A surface that mixes acidic side chains with nonpolar ones poses a chemical problem: a binder must cover the hydrophobic groups without leaving the nearby charges short of partners. The site considered here, on a fungal (Dikarya) flavodoxin-like domain-containing protein, is of this kind, and the binder is an antibody Fv. All structures and changes in binding come from a model's scoring of the interface, and none is measured.

Target sequence: MAPKIAIVFYSMYGHIAKLAQAEKEGIEKAGGSVDLFQIPETLSADVLAKMHAPAQSADIPLLEDPAVLQEYDAFLLRHPHEIR

Starting Fv: VH: EVQLVESGAEVKKPGASVKVSCKASGYTFTKHSIHWVRQAPGQRLEWMGWIYIKNGRTKYSQKFQDRVTITRDTSASTAYMELSSLRSEDTAIYYCARLLGFSELPSSPSLSGALAYWGQGTLVTVSS VL: QSALTQPASVSGSPGQSITISCTGTSSDIGLYNFVSWFQQHPGKAPKLMLYDASNRPSGVSSRFSGSKSGNTASLTISGLQAEDEADYYCSSITRNFLYVFGGGTKLTVL

In silico complex, binder last:
Amino acid sequence: MAPKIAIVFYSMYGHIAKLAQAEKEGIEKAGGSVDLFQIPETLSADVLAKMHAPAQSADIPLLEDPAVLQEYDAFLLRHPHEIR
Amino acid sequence: EVQLVESGAEVKKPGASVKVSCKASGYTFTKHSIHWVRQAPGQRLEWMGWIYIKNGRTKYSQKFQDRVTITRDTSASTAYMELSSLRSEDTAIYYCARLLGFSELPSSPSLSGALAYWGQGTLVTVSS
Amino acid sequence: QSALTQPASVSGSPGQSITISCTGTSSDIGLYNFVSWFQQHPGKAPKLMLYDASNRPSGVSSRFSGSKSGNTASLTISGLQAEDEADYYCSSITRNFLYVFGGGTKLTVL
């Protein structure tokens, strides 16, 4: 198997999720293998409501423990602070 | 309160095996991994391996992969590290540790790999 | 080079500030912001003092601060106190989430 990559992201409004999906498609087209993970939501429902943030997608698995990333050859981290 | 309590000190002869236990409390044991890190006298910390408690998957440092076995007993909230074919250079303090959880980070949801919670350490002495 | 470089020792007087450096490569410190600092007193387990280069866990004094630039991270202790005398270790993470540790720095408070 060519490189096994994890893309770990947090996406409050969907923009980062779209970027992560595009990166997955590009890596797969180049012959890599990619798993997507979401960082679990830790903000309260009250805070999310004030920010007008939707719930996280149920279609993409949560990253339950970061040590799982050791199973991959590399990981990419996509978080709002890294993508302005 | 997260606590990791390890088994007592061990004295072993070369060629023997040792099994150190790490009893966890204060959190949902199955939602986290346990890491094993050792420290020989006067030396840096050395990562040995981890186990993800939920499914029992392990990953070992290349240095130790032929001699280390990490296991868990979820009903006892306990992880174990067994090191076989002991040599004098295996004399060290063996720690279990857990990472910061996502809910323990103070800012917006983010990833951290920090080893935040440590057992008290188990001294294993290997001498003839 | 699978190790981070720290000075073997540093010293300071009570009330002063000191800085401990931790130098790695573009494959660890230069890759992610996952730098941790640990304090270790004799006979004790390491205690996490800083994570992600500059964040303090709950219960850690604001006298401890951290920064990172390029391949070098720094731990600064201000208002130095006798109980700060200990060994200090840095750590970082590689692209496949493997840990790299520094060799440690002995801090002496004179």

Antibody residues are marked HC (heavy chain) or LC (light chain) and numbered sequentially along each chain; unmarked residues belong to the target. In the starting design, which serves as the first lead, HC CDR1 and CDR2 face the acidic E64, D65 and E71. HC CDR3 covers nonpolar residues including I39, L63 and P66, while the LC meets Q70 and the strand bearing F75.

The first mutant combines HC F102G and HC L111R, and predicted binding is weaker. HC F102 lies against I39, P40, L63 and P66, and HC L111 against P66 and L77. In the altered pose, glycine holds no lasting contact and arginine forms a salt bridge with D65. The new charge pair apparently cannot repay the lost hydrophobic cover.

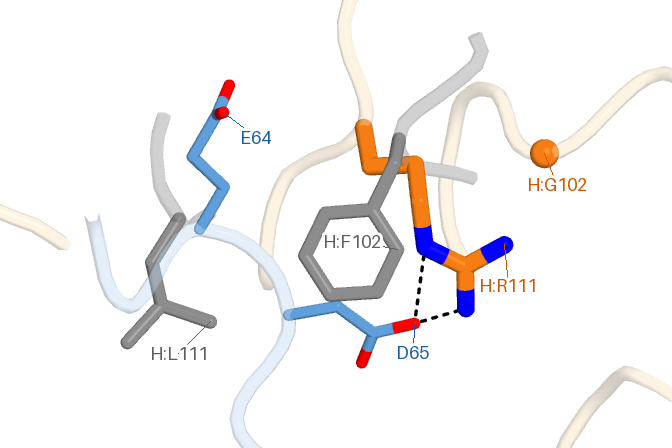
HC F102G and L111R near E64 and D65, with the old binder laid onto the new pose; old side chains are gray, new ones orange and target residues blue. These views use one predicted model apiece and draw its polar contacts as dashes; a bond that most other predictions lack is treated as absent in the text.

With HC S33Y and HC S108T, computed binding goes down. The CDR1 serine hydrogen-bonds to D65, whereas HC S108 only grazes H79 and H81. The mutant cannot be placed reliably; crowding by tyrosine is plausible, but the replacements are not separated.

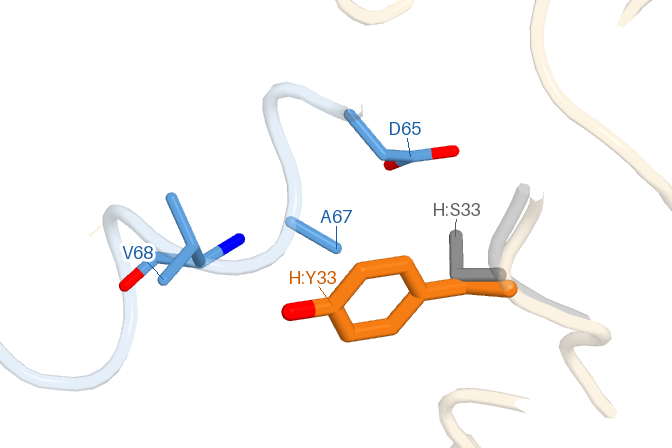
HC S33Y with D65, A67 and V68.

HC S112L is predicted to bind worse. This CDR3 serine just brushes P66, and the leucine mutant has no dependable pose. Its contacts explain little, though the loop may lack room for a larger residue.

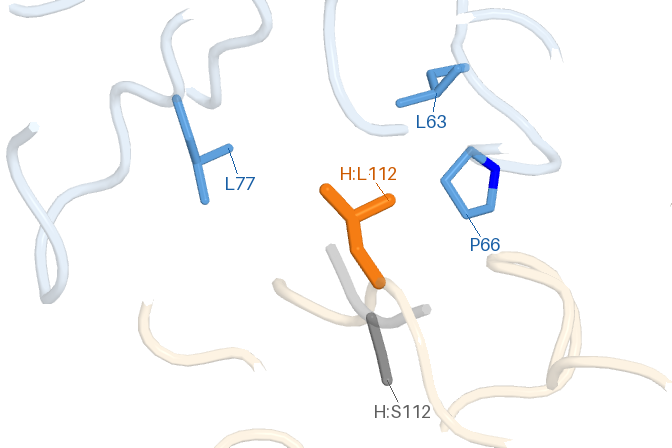
HC S112L with L63, P66 and L77.

The modelled interaction gets weaker with LC Y32L. The CDR1 tyrosine both rests against F75 and hydrogen-bonds to its backbone. Leucine has neither ring nor hydroxyl, which may be why the mutant's placement becomes uncertain.

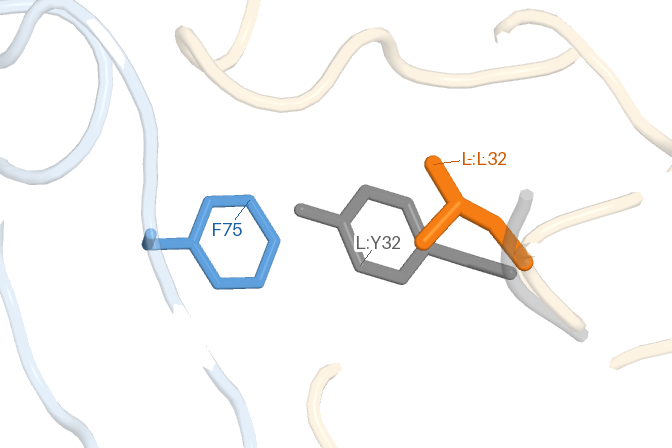
LC Y32L beside F75, with the mutant laid onto the earlier pose.

The pair HC S110G and LC F97I is inferior by the score. HC S110 is peripheral, but LC F97 in CDR3 spans P66, A67, L69, Q70 and F75. No trustworthy pose emerges. Isoleucine may fill the ring's space poorly, or glycine may loosen HC CDR3.

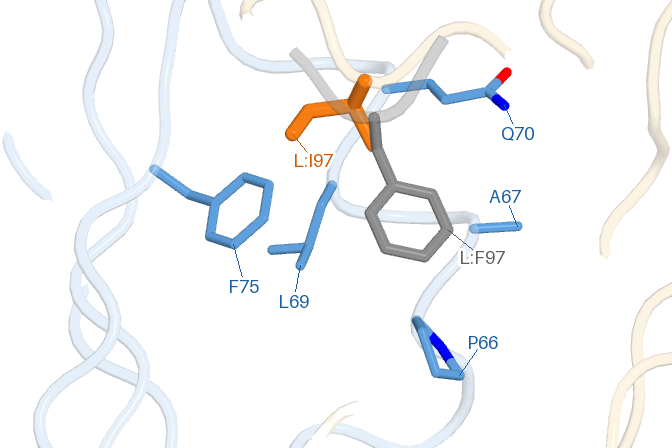
LC F97I among P66, A67, L69, Q70 and F75, with the mutant laid onto the earlier pose.

LC F34Y with LC N96P leaves predicted binding about the same. LC F34 contacts F75 and L77, while tyrosine only skims F75, and proline gives up the asparagine's faint contacts. The pose shifts, and new contacts from HC H32, F102 and S103 to E64 may offset the losses, which include the HC K54 salt bridge. The starting design remains the current lead.

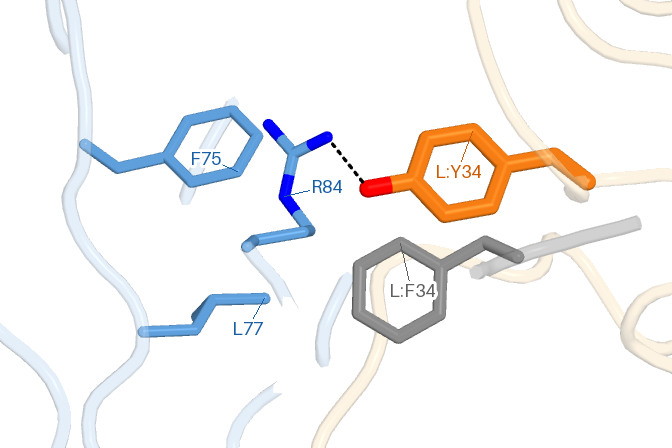
LC F34Y with F75, L77 and R84.

For HC Y52F with HC S103N, predicted binding is stronger. Phenylalanine stays against D65 but loses the tyrosine's hydrogen bond to E64 and its contact with V68. HC position 103 hardly reaches T42 in either form. These contacts do not explain the gain, and neither replacement can take sole credit. Both enter the current lead.

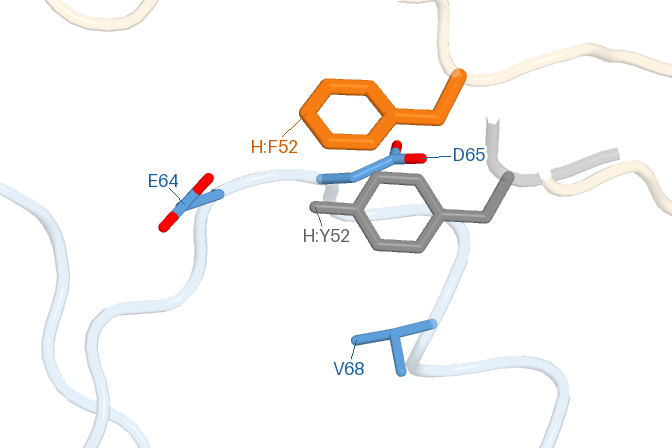
HC Y52F with E64, D65 and V68.

The mutant carrying HC L99N and LC N96K is predicted to bind much worse. Asparagine loses the leucine's light touch on P66, and lysine remains marginal near D73. In LC CDR3, the backbone hydrogen bond from LC R95 to F75 disappears, as do contacts from LC F97 to A67 and LC L98 to Q70. The damage may therefore be largely indirect.

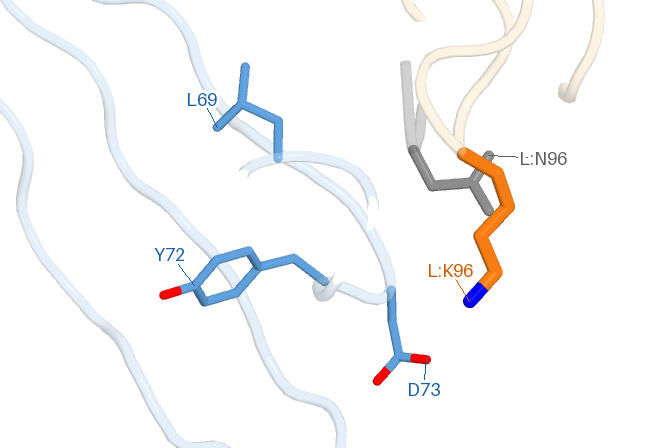
LC N96K with L69, Y72 and D73.

Computed binding goes down sharply with HC L111Q and LC F97N. Both replacements put polar amides where hydrophobic side chains cover P66 and its neighbours, and the model finds no convincing arrangement. Amides are costly to bury without hydrogen-bond partners, which probably contributes.

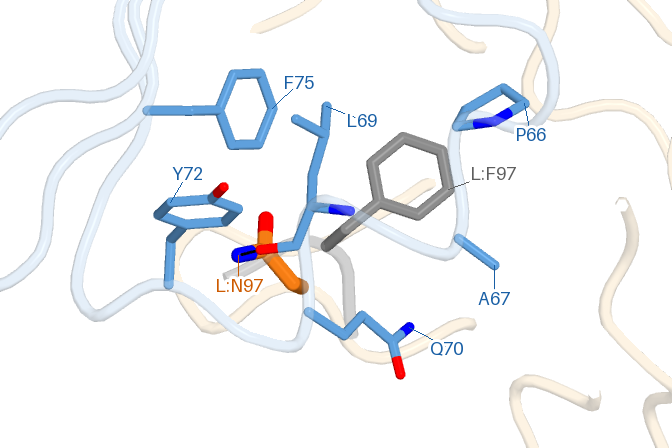
LC F97N with P66, A67, L69, Q70, Y72 and F75.

HC S33R alone makes the modelled interaction far weaker. Arginine might seem a natural partner for D65, yet exchanging the hydrogen-bonding serine for it leaves the pose unresolved. Together with the tyrosine mutant, this suggests a position that needs a small side chain.

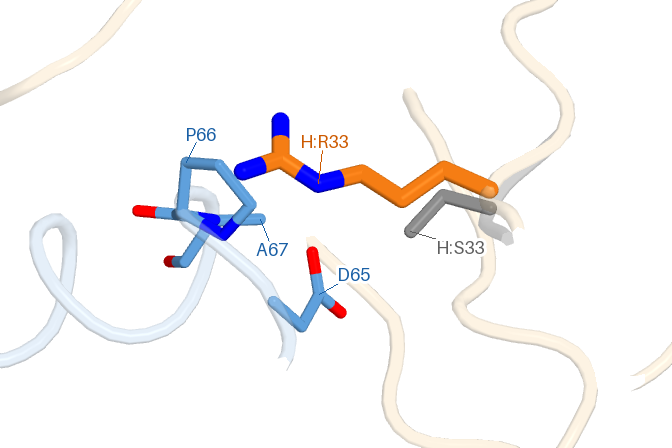
HC S33R near D65, P66 and A67, with the mutant laid onto the earlier pose.

Combining HC S33R with HC K59Q is far inferior by the score to the current lead. HC K59 makes only glancing contact with Q70 and E71 in that lead, and the mutant again lacks a reliable pose. Since the arginine suffices for a large loss, little can be learned about glutamine.

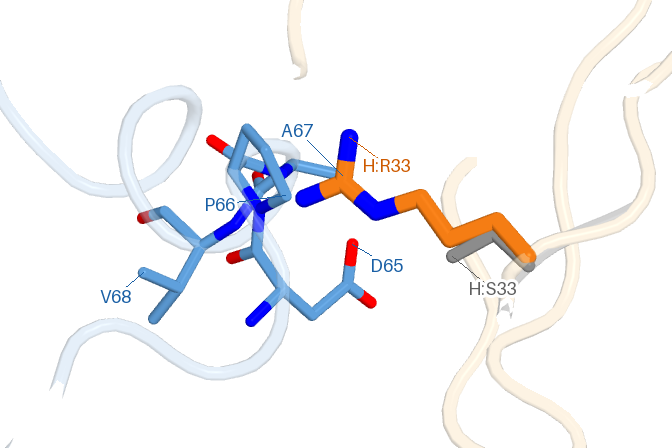
HC S33R near D65, P66, A67 and V68, with the mutant laid onto the earlier pose.

With HC F52Y and LC F97L, predicted binding is much weaker. The first replacement restores the original tyrosine beside D65; the second removes the ring spanning P66 to F75, and the placement becomes doubtful. Leucine is the likelier cause, since isoleucine and asparagine here also accompany losses, though none is tested alone.

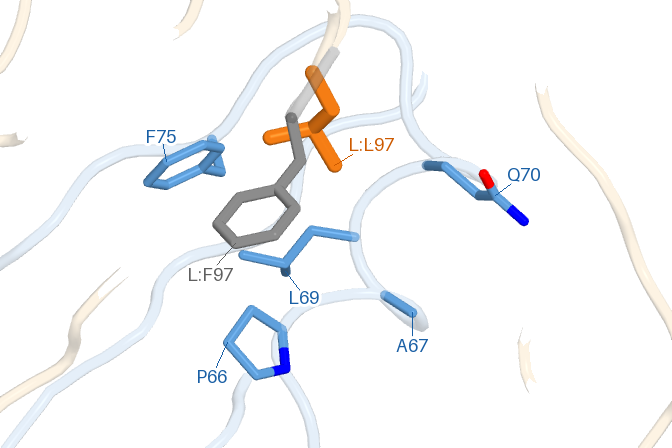
LC F97L with P66, A67, L69, Q70 and F75.

HC K54R leaves computed binding essentially unchanged. Arginine keeps the lysine's salt bridge with E64, so either cation seems adequate. Added contacts from HC F52 to E64 and HC P109 to H79 bring no clear benefit, and lysine is retained.

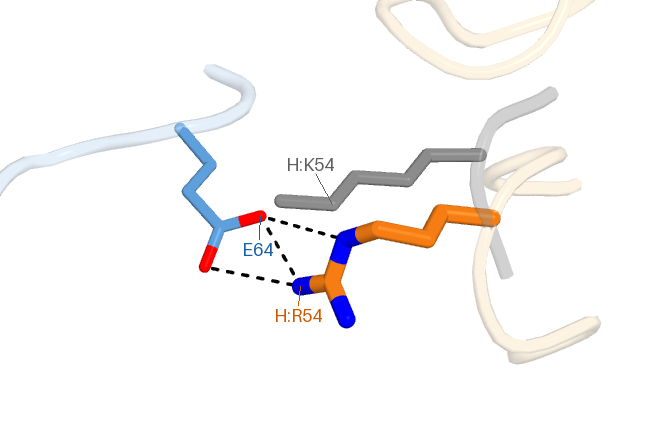
HC K54R beside E64.

The modelled interaction gets stronger with HC W50Y and HC F52Y. In the current lead, the CDR2 tryptophan contacts only A67. Tyrosine keeps that contact, hydrogen-bonds to the A67 backbone and reaches Q70. HC Y52 regains its hydrogen bond to E64, and HC K59 bonds to the Q70 backbone. This richer polar network plausibly explains the gain, and both replacements are carried forward. The result also strengthens the suspicion against LC F97L.

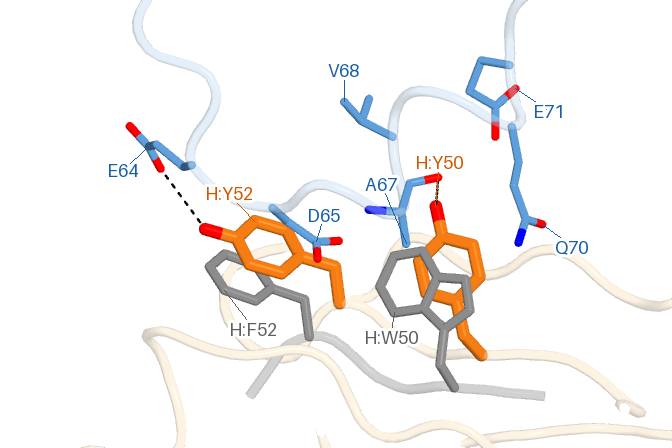
HC W50Y and F52Y with E64, D65, A67, V68, Q70 and E71.

HC R57I is predicted to bind far worse. The CDR2 arginine only grazes V68 and E71 in the current lead; isoleucine still grazes E71, while HC L99 loses contact with P66. Such small changes hardly explain the size of the loss, but removing a positive charge beside an acidic surface may matter.

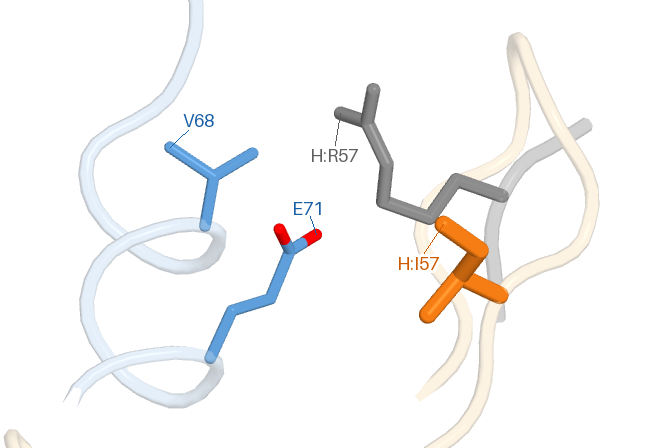
HC R57I with V68 and E71.

With HC L111M, computed binding goes up. Leucine contacts P66 and L77, whereas methionine gives up P66 and reaches I39, L63 and L69 as well as L77. Its longer, flexible side chain seems to fit further into this hydrophobic cluster, without the polar end of arginine or glutamine. The mutant becomes the current lead.

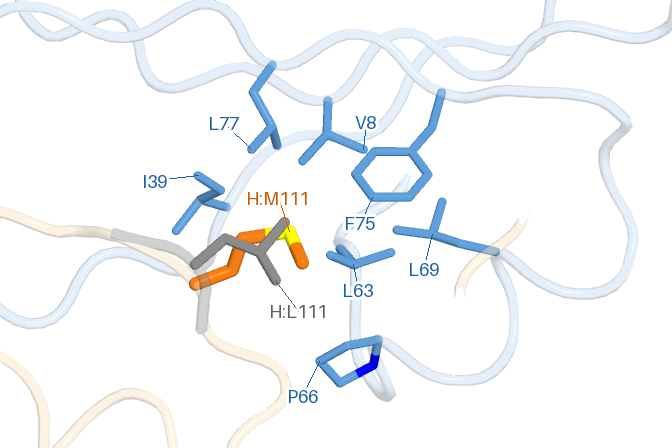
HC L111M with V8, I39, L63, P66, L69, F75 and L77.

HC S107V with HC S108H is roughly equivalent by the score. Valine retains a faint contact with L43 and histidine just reaches T42. Both CDR3 positions appear to sit at the rim of the interface, and neither replacement is kept.

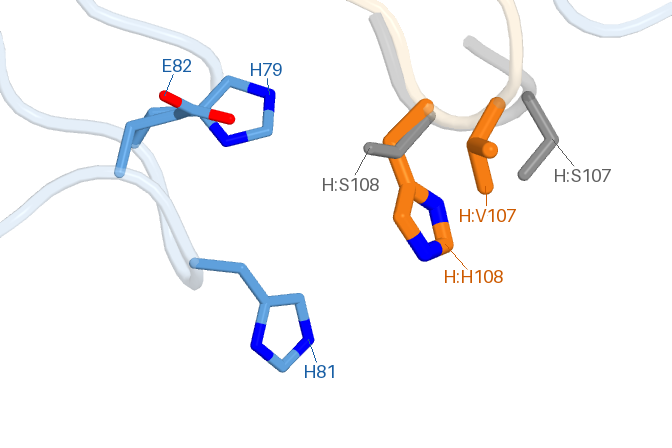
HC S108H and S107V with H79, H81 and E82.

The best design overall is thus the HC L111M mutant, which differs from the start by HC W50Y, S103N and L111M, with HC Y52 restored. It is predicted to bind far better than the starting Fv, and its interface is modelled with confidence.

Final Fv: VH: EVQLVESGAEVKKPGASVKVSCKASGYTFTKHSIHWVRQAPGQRLEWMGYIYIKNGRTKYSQKFQDRVTITRDTSASTAYMELSSLRSEDTAIYYCARLLGFNELPSSPSMSGALAYWGQGTLVTVSS VL: QSALTQPASVSGSPGQSITISCTGTSSDIGLYNFVSWFQQHPGKAPKLMLYDASNRPSGVSSRFSGSKSGNTASLTISGLQAEDEADYYCSSITRNFLYVFGGGTKLTVL

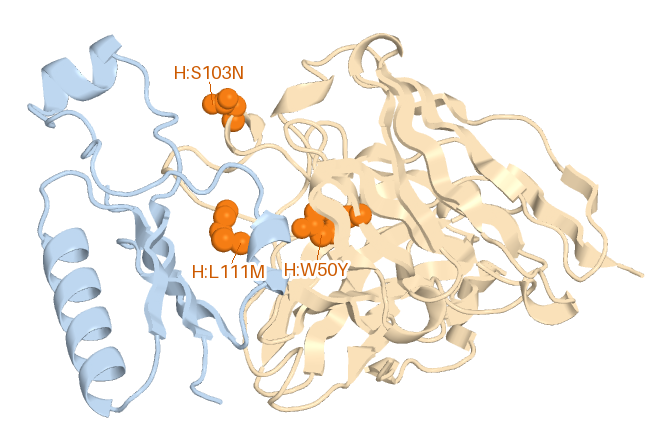
The final complex, with the target pale blue, the binder pale orange and side chains that differ from the start as orange spheres.

For this target, the predictions favor hydrophobic cover of I39, L63, P66, L69, F75 and L77, supplied by methionine at HC 111 and aromatic rings at HC 102, LC 32 and LC 97. The LC also hydrogen-bonds to the target backbone through LC Y32, R95 and F97. Along the acidic edge, they favor a small serine at HC 33 for D65, lysine or arginine at HC 54 for E64, and arginine at HC 57, which pairs with D65 in the final model. Tyrosines at HC 50 and 52 together supply hydrogen bonds to the A67 backbone and E64. The changes to avoid are bulk at HC 33 or 112, loss of HC R57 or LC Y32 and, on the less certain evidence of paired replacements, polar residues at HC 99 or 111 and removal of the ring at HC 102 or LC 97.